Student: The target is DifB, a protein from Actinomycetota: MGNMEKLEAIVARLPEAARVDVEAWDGEPTFRVTNKSFVFADKAAAGISVKLPVEEAAAVVASDPGATPTGYGLGRHGWVSVEIGKRPTAARWREVEEWVRTSYTMVAPKRLARMVLEEEGQDSAVRTASTAAPRGDRR

The starting binder is a nanobody: EVQLVESGGGLVQAGGSLRLFCAASGFPVSKRDIAWLRQAPGKRREWVALITKDGKIEYADSVKDRFTISRDNAKNTVSLQMNSLKPEDTAIYFCARTFPGVITLWGQGTQVTVSS

Here is the predicted structure of the unmutated complex.
């Protein structure tokens, strides 16, 4: 499975997210929610740009040798450019998934972002339901 | 076969000037955003200058007023004039084709060394 297919699979789980190829840049891919980009990628998906909270972006840049604050003045707003390589490891893909989901919640309208966060909470509650007191589950 | 090839790097004394060139093949520089980035040993890579396909120009604060990016569409090149060079400008300089926030093509880099 190629990089773009894996990236698309991550995005496919996000409500109302879609790939949009930008003809003005020779079809370079973006991923958008309500027509706002939350991921920019090259065609091979060997590099991406994502939006993180500013302090989180700074931590990624400091710890990841392939990460740079995004140019175009976007780095001040938490955008990070990340080289993920031609054949990223499974661990690298888990990092990418976390970054893409975070970027989505930063960019999406509040209702859509909350759906993603509540989905995580429901998954967490289901996983822990056998060991914790009942919480009034509405599954 | 899409490529960016940098040239013009070298050794220069502090206070001196150097002009870097980036030759593109396989696509017109007039249709893409082109940037210069640099990386000093042990440091993270940083953006230096950007010229957009629409002709807008941005510089890093550390090089503003000393460096000038320009584009020659007839020669399909982008250049970086670097004046008043300082030892902290020592780095490998890369030309890159960009799409907002994403490097879609890297050059191989050219070394610039500024002696004190």

How does it sit?

Tutor: The structures and binding changes here are computed predictions, not observations. The binder's CDR3 loop lays F99, P100 and V102 across a surface that includes target W25 and F40. Binder D33, L50, E58 and T98 surround target Y72, a loop residue, while binder R32 forms salt bridges with target D26 and E28.

Student: What does G101M, in CDR3, do in the first round?

Tutor: The predicted effect is negative. Methionine keeps glycine's backbone hydrogen bond to target S81, adds one to S49, and rests against T70, L74 and W79. These added contacts don't explain the setback.

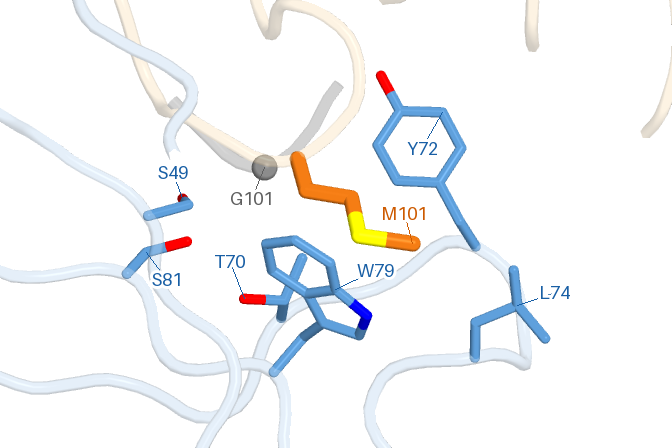
G101M near target T70, L74 and W79, with the old side chain gray, the new orange and target residues blue. In every panel, a dashed line is a polar contact in that particular model; the text counts only contacts that most of the models share.

Student: And F99D, in the same loop?

Tutor: It is predicted to bind far worse, with no reliable pose. Phenylalanine covers a patch including target V22, W25 and F40, where a small, charged aspartate is probably costly to bury.

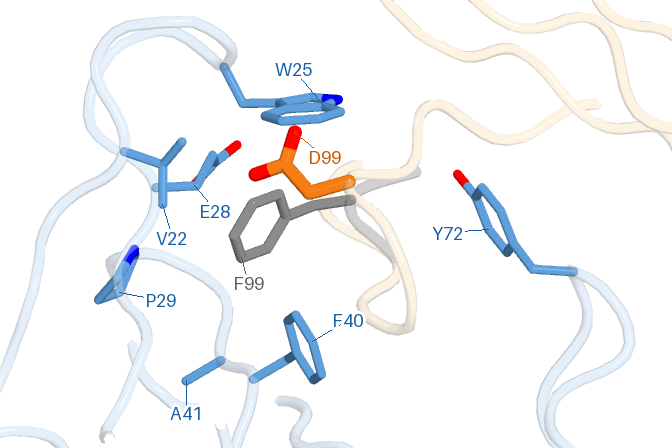
F99D laid onto the earlier pose, near target W25, E28 and F40.

Student: What about D33T/V102I, in CDR1 and CDR3?

Tutor: The predicted effect is strongly negative, and the binder cannot be placed confidently. Its D33 hydrogen-bonds to target Y72, and its V102 nestles among target F40, I48 and S49. Threonine might lose the bond, or isoleucine might crowd its neighbours.

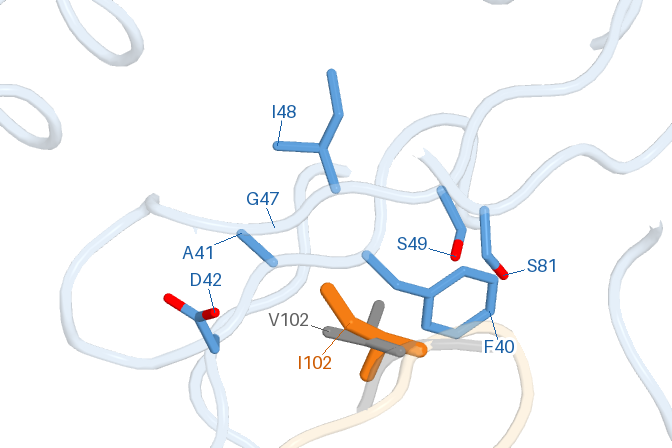
V102I among target F40, D42, I48 and S49.

Student: How does F99D/G101L fare?

Tutor: Predicted binding is much worse, again without a dependable pose. Removing the ring at binder 99 is damaging alone, so this says little about leucine.

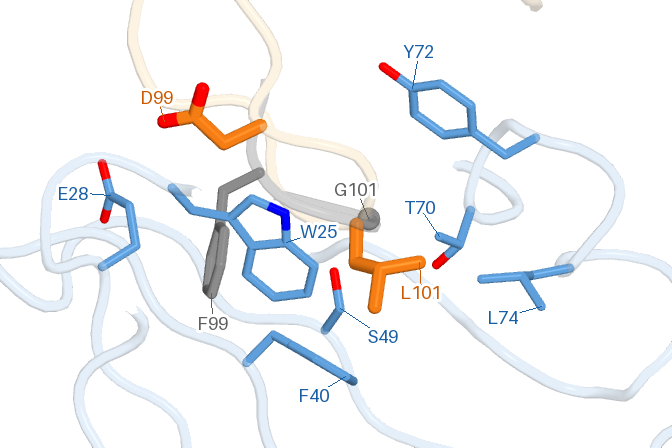
F99D/G101L near target W25, F40, Y72 and L74.

Student: And P100M/V102W, both in CDR3?

Tutor: That has a large negative predicted effect and leaves the placement uncertain. The proline lies against target W25 and F40, the valine against the target's strands. Tryptophan may be too bulky there, though methionine could also contribute.

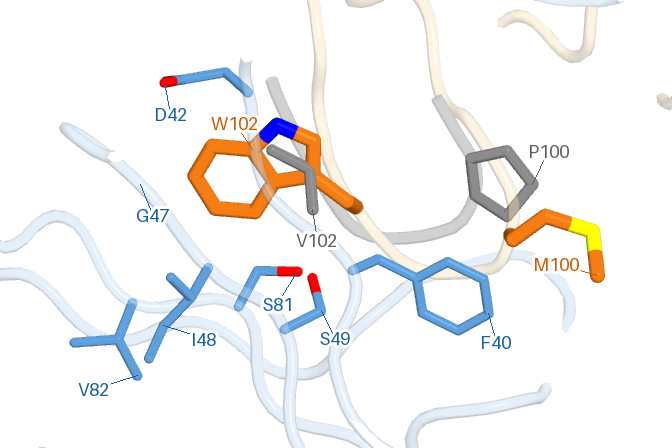
P100M/V102W near target F40, D42, I48 and S49.

Student: What happens with R32K, in CDR1?

Tutor: It is predicted to bind better and becomes the parent, the design that further mutations build on. Lysine keeps the salt bridge to target D26 but loses E28. Backbone hydrogen bonds appear from binder T98 to target Y72 and from binder G101 to target S49, so CDR3 may settle more favorably.

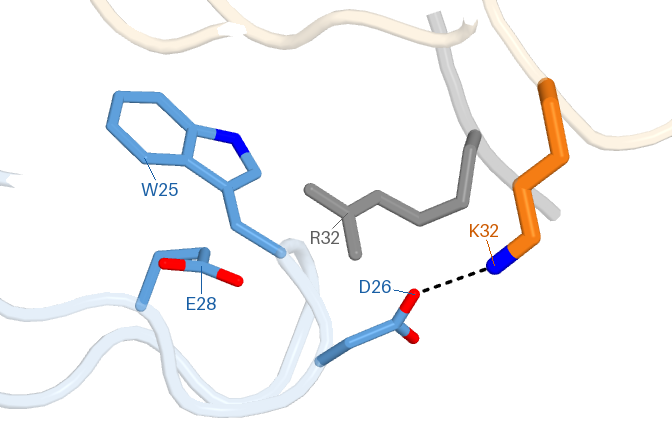
R32K beside target W25, D26 and E28.

Student: What about R97K/P100A, in CDR3?

Tutor: The pair is predicted to bind far worse than the parent. Either residue at binder 97 only grazes the target. Alanine gains backbone hydrogen bonds and touches target F40, but gives up proline's packing against W25 and Y72. It may be too small for this aromatic surface, although neither mutation is isolated.

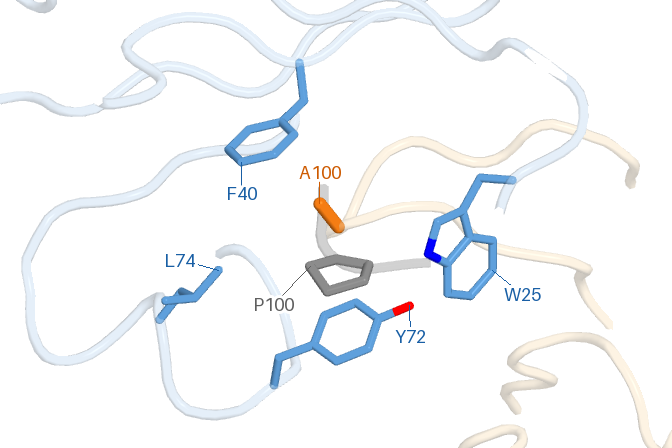
P100A among target W25, F40 and Y72.

Student: And L50F, in CDR2?

Tutor: The predicted effect is sharply negative, and no convincing pose emerges. Leucine sits against target Y72, where a larger, rigid ring may not fit among the surrounding binder residues.

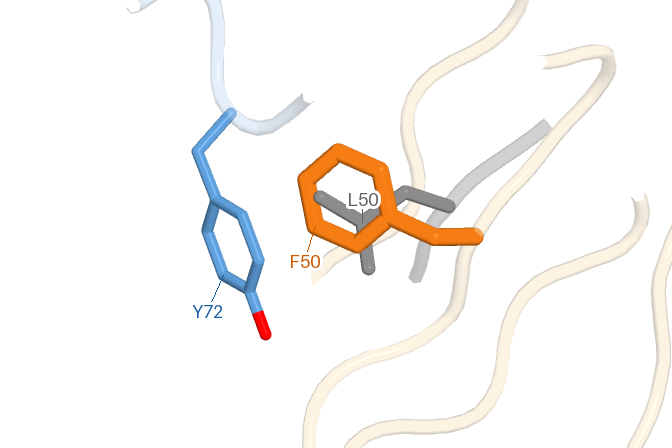
L50F beside target Y72.

Student: How does T98I/F99V, in CDR3, compare?

Tutor: It is predicted to bind worse. Binder 98 still touches target Y72 but loses its backbone hydrogen bond there. Valine keeps target W25 and E28 but no longer reaches D26. Either loss could matter.

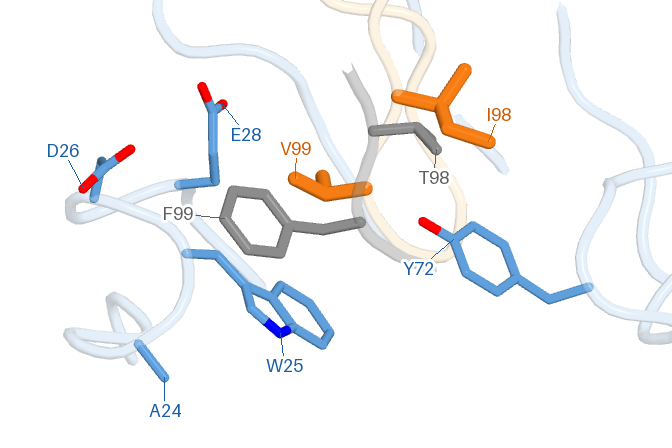
T98I/F99V near target W25, D26, E28 and Y72.

Student: What does P100F/T104S do in that loop?

Tutor: Its predicted effect is positive, and both mutations join the parent. Phenylalanine touches target F40 as well as W25 and Y72, with backbone hydrogen bonds to S49 and Y72. Serine gives up threonine's contact with target E28 and merely brushes D42. A ring filling the aromatic cluster is a plausible reason, but serine's share is unknown.

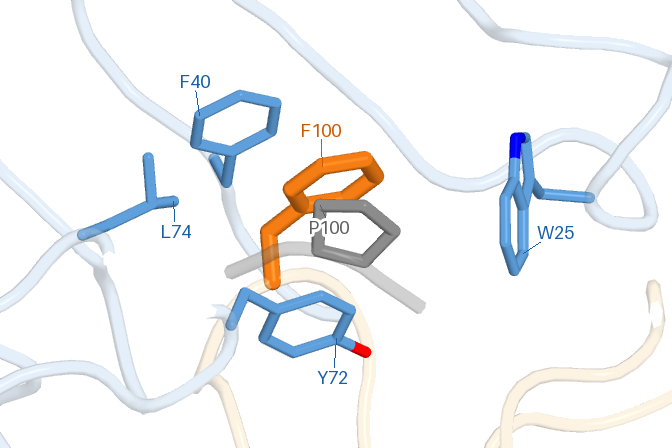
P100F among target W25, F40 and Y72.

Student: And F99Y/F100Y?

Tutor: Predicted binding is far worse. Both rings still contact the target, but binder 100 trades target W25 for L74, and the binder's framework W47 loses its hydrogen bond to the backbone of target P69. Accommodating the polar hydroxyls may shift the binder.

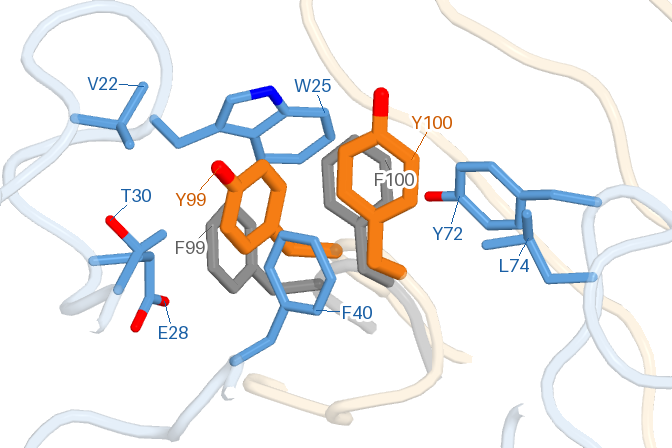
F99Y/F100Y near target W25, F40, Y72 and L74.

Student: What about D33Y/G101K?

Tutor: This round's predicted effect is strongly negative, with no trustworthy pose. In the parent, D33 hydrogen-bonds to target Y72 and G101's backbone to target S81. Much larger side chains could disrupt either close approach.

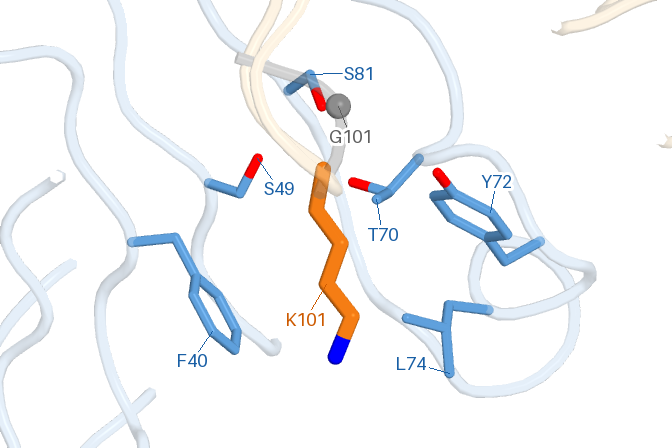
G101K near target S49, Y72 and S81.

Student: And K53L, in CDR2?

Tutor: It is predicted to bind better and is carried forward. Lysine's packing and hydrogen bond with target A24 disappear, leaving leucine against target W25. An uncharged, hydrophobic side chain may suit that ring better.

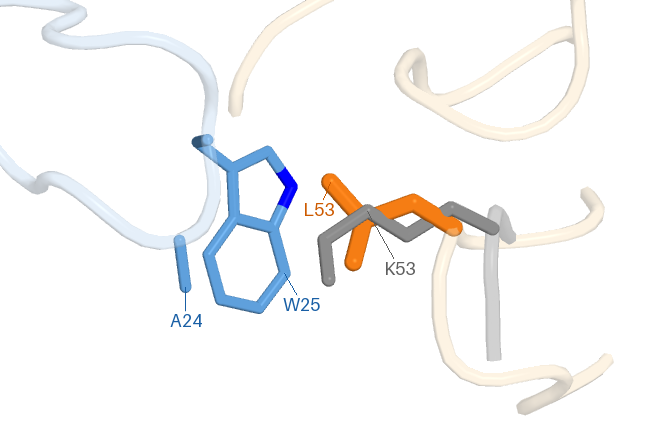
K53L beside target A24 and W25.

Student: What comes of L53K/F99P?

Tutor: A large negative predicted effect, with the pose unresolved. It undoes the favorable leucine and removes the ring covering target W25, E28, T30 and F40. Proline may also distort the CDR3 backbone.

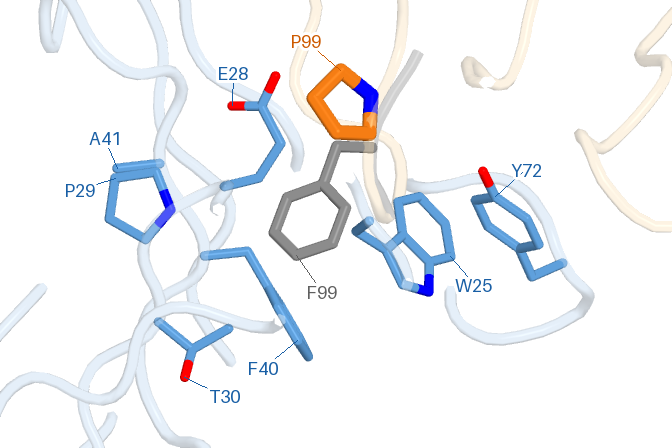
F99P near target W25, E28, T30 and F40.

Student: How about T52I/E58I, in CDR2?

Tutor: The predicted effect is positive, making this the parent. Both positions touch target Y72 before and after. Replacing polar and charged side chains with isoleucines plausibly gives that ring a more hydrophobic cradle.

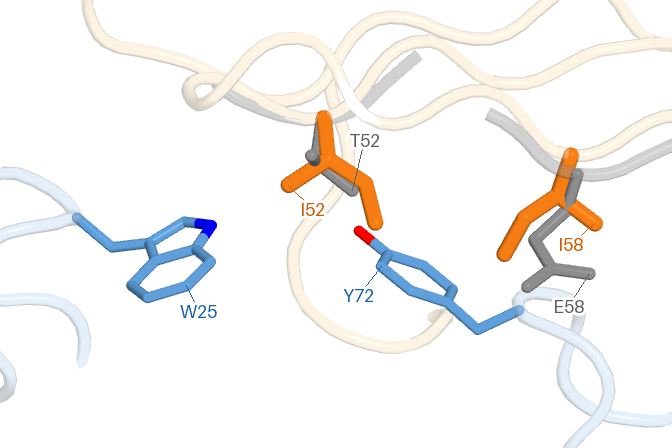
T52I/E58I near target W25 and Y72.

Student: And I58E/F100L?

Tutor: It is predicted to bind worse. Glutamate still touches target Y72 but returns a charge beside it. Leucine keeps the backbone hydrogen bonds and contacts with target F40 and Y72, yet loses W25. Either mutation could be responsible.

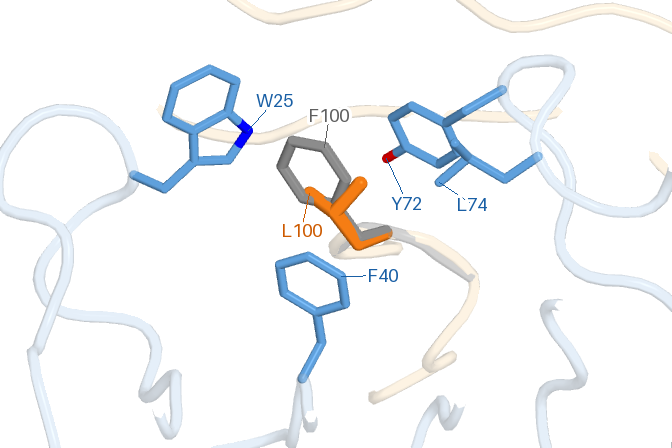
F100L among target W25, F40 and Y72.

Student: Which design comes out best overall?

Tutor: The one carrying R32K/T52I/K53L/E58I/P100F/T104S, which has a confidently modelled interface and is predicted to bind far better than the start: EVQLVESGGGLVQAGGSLRLFCAASGFPVSKKDIAWLRQAPGKRREWVALIILDGKIIYADSVKDRFTISRDNAKNTVSLQMNSLKPEDTAIYFCARTFFGVISLWGQGTQVTVSS

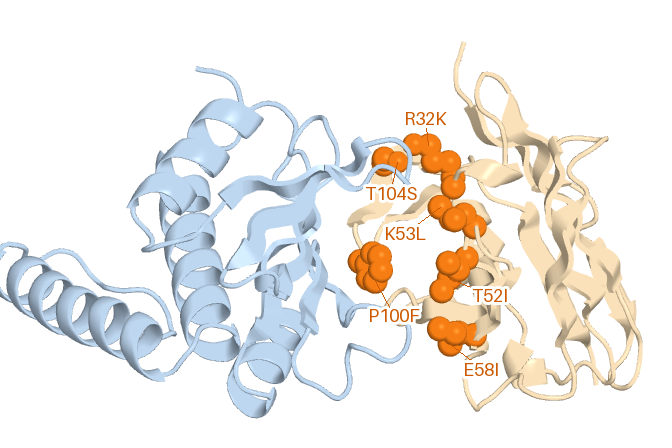
The whole final complex, target pale blue and binder pale orange, with side chains that differ from the start as orange spheres.

Student: So what does this target want from a binder?

Tutor: The predictions favor well-fitted hydrophobic cover for target W25, F40 and Y72. On the binder, that means phenylalanines at 99 and 100, aliphatic L50, I52 and I58 around target Y72, and L53 against target W25. Binder G101 and V102 stay compact against the target's strands.

Polar contacts frame this core. In the final model, binder K32 pairs with target D26 and E28, binder D33 hydrogen-bonds to target W25 and Y72, and the binder's framework R45 and W47 engage target E83 and P69, respectively.

The predictions argue most directly against aspartate at binder 99, phenylalanine at 50 and methionine at 101. Tyrosines at 99 and 100, smaller residues at 100 and extra bulk at 102 also look unfavorable, though that evidence comes only from paired mutations.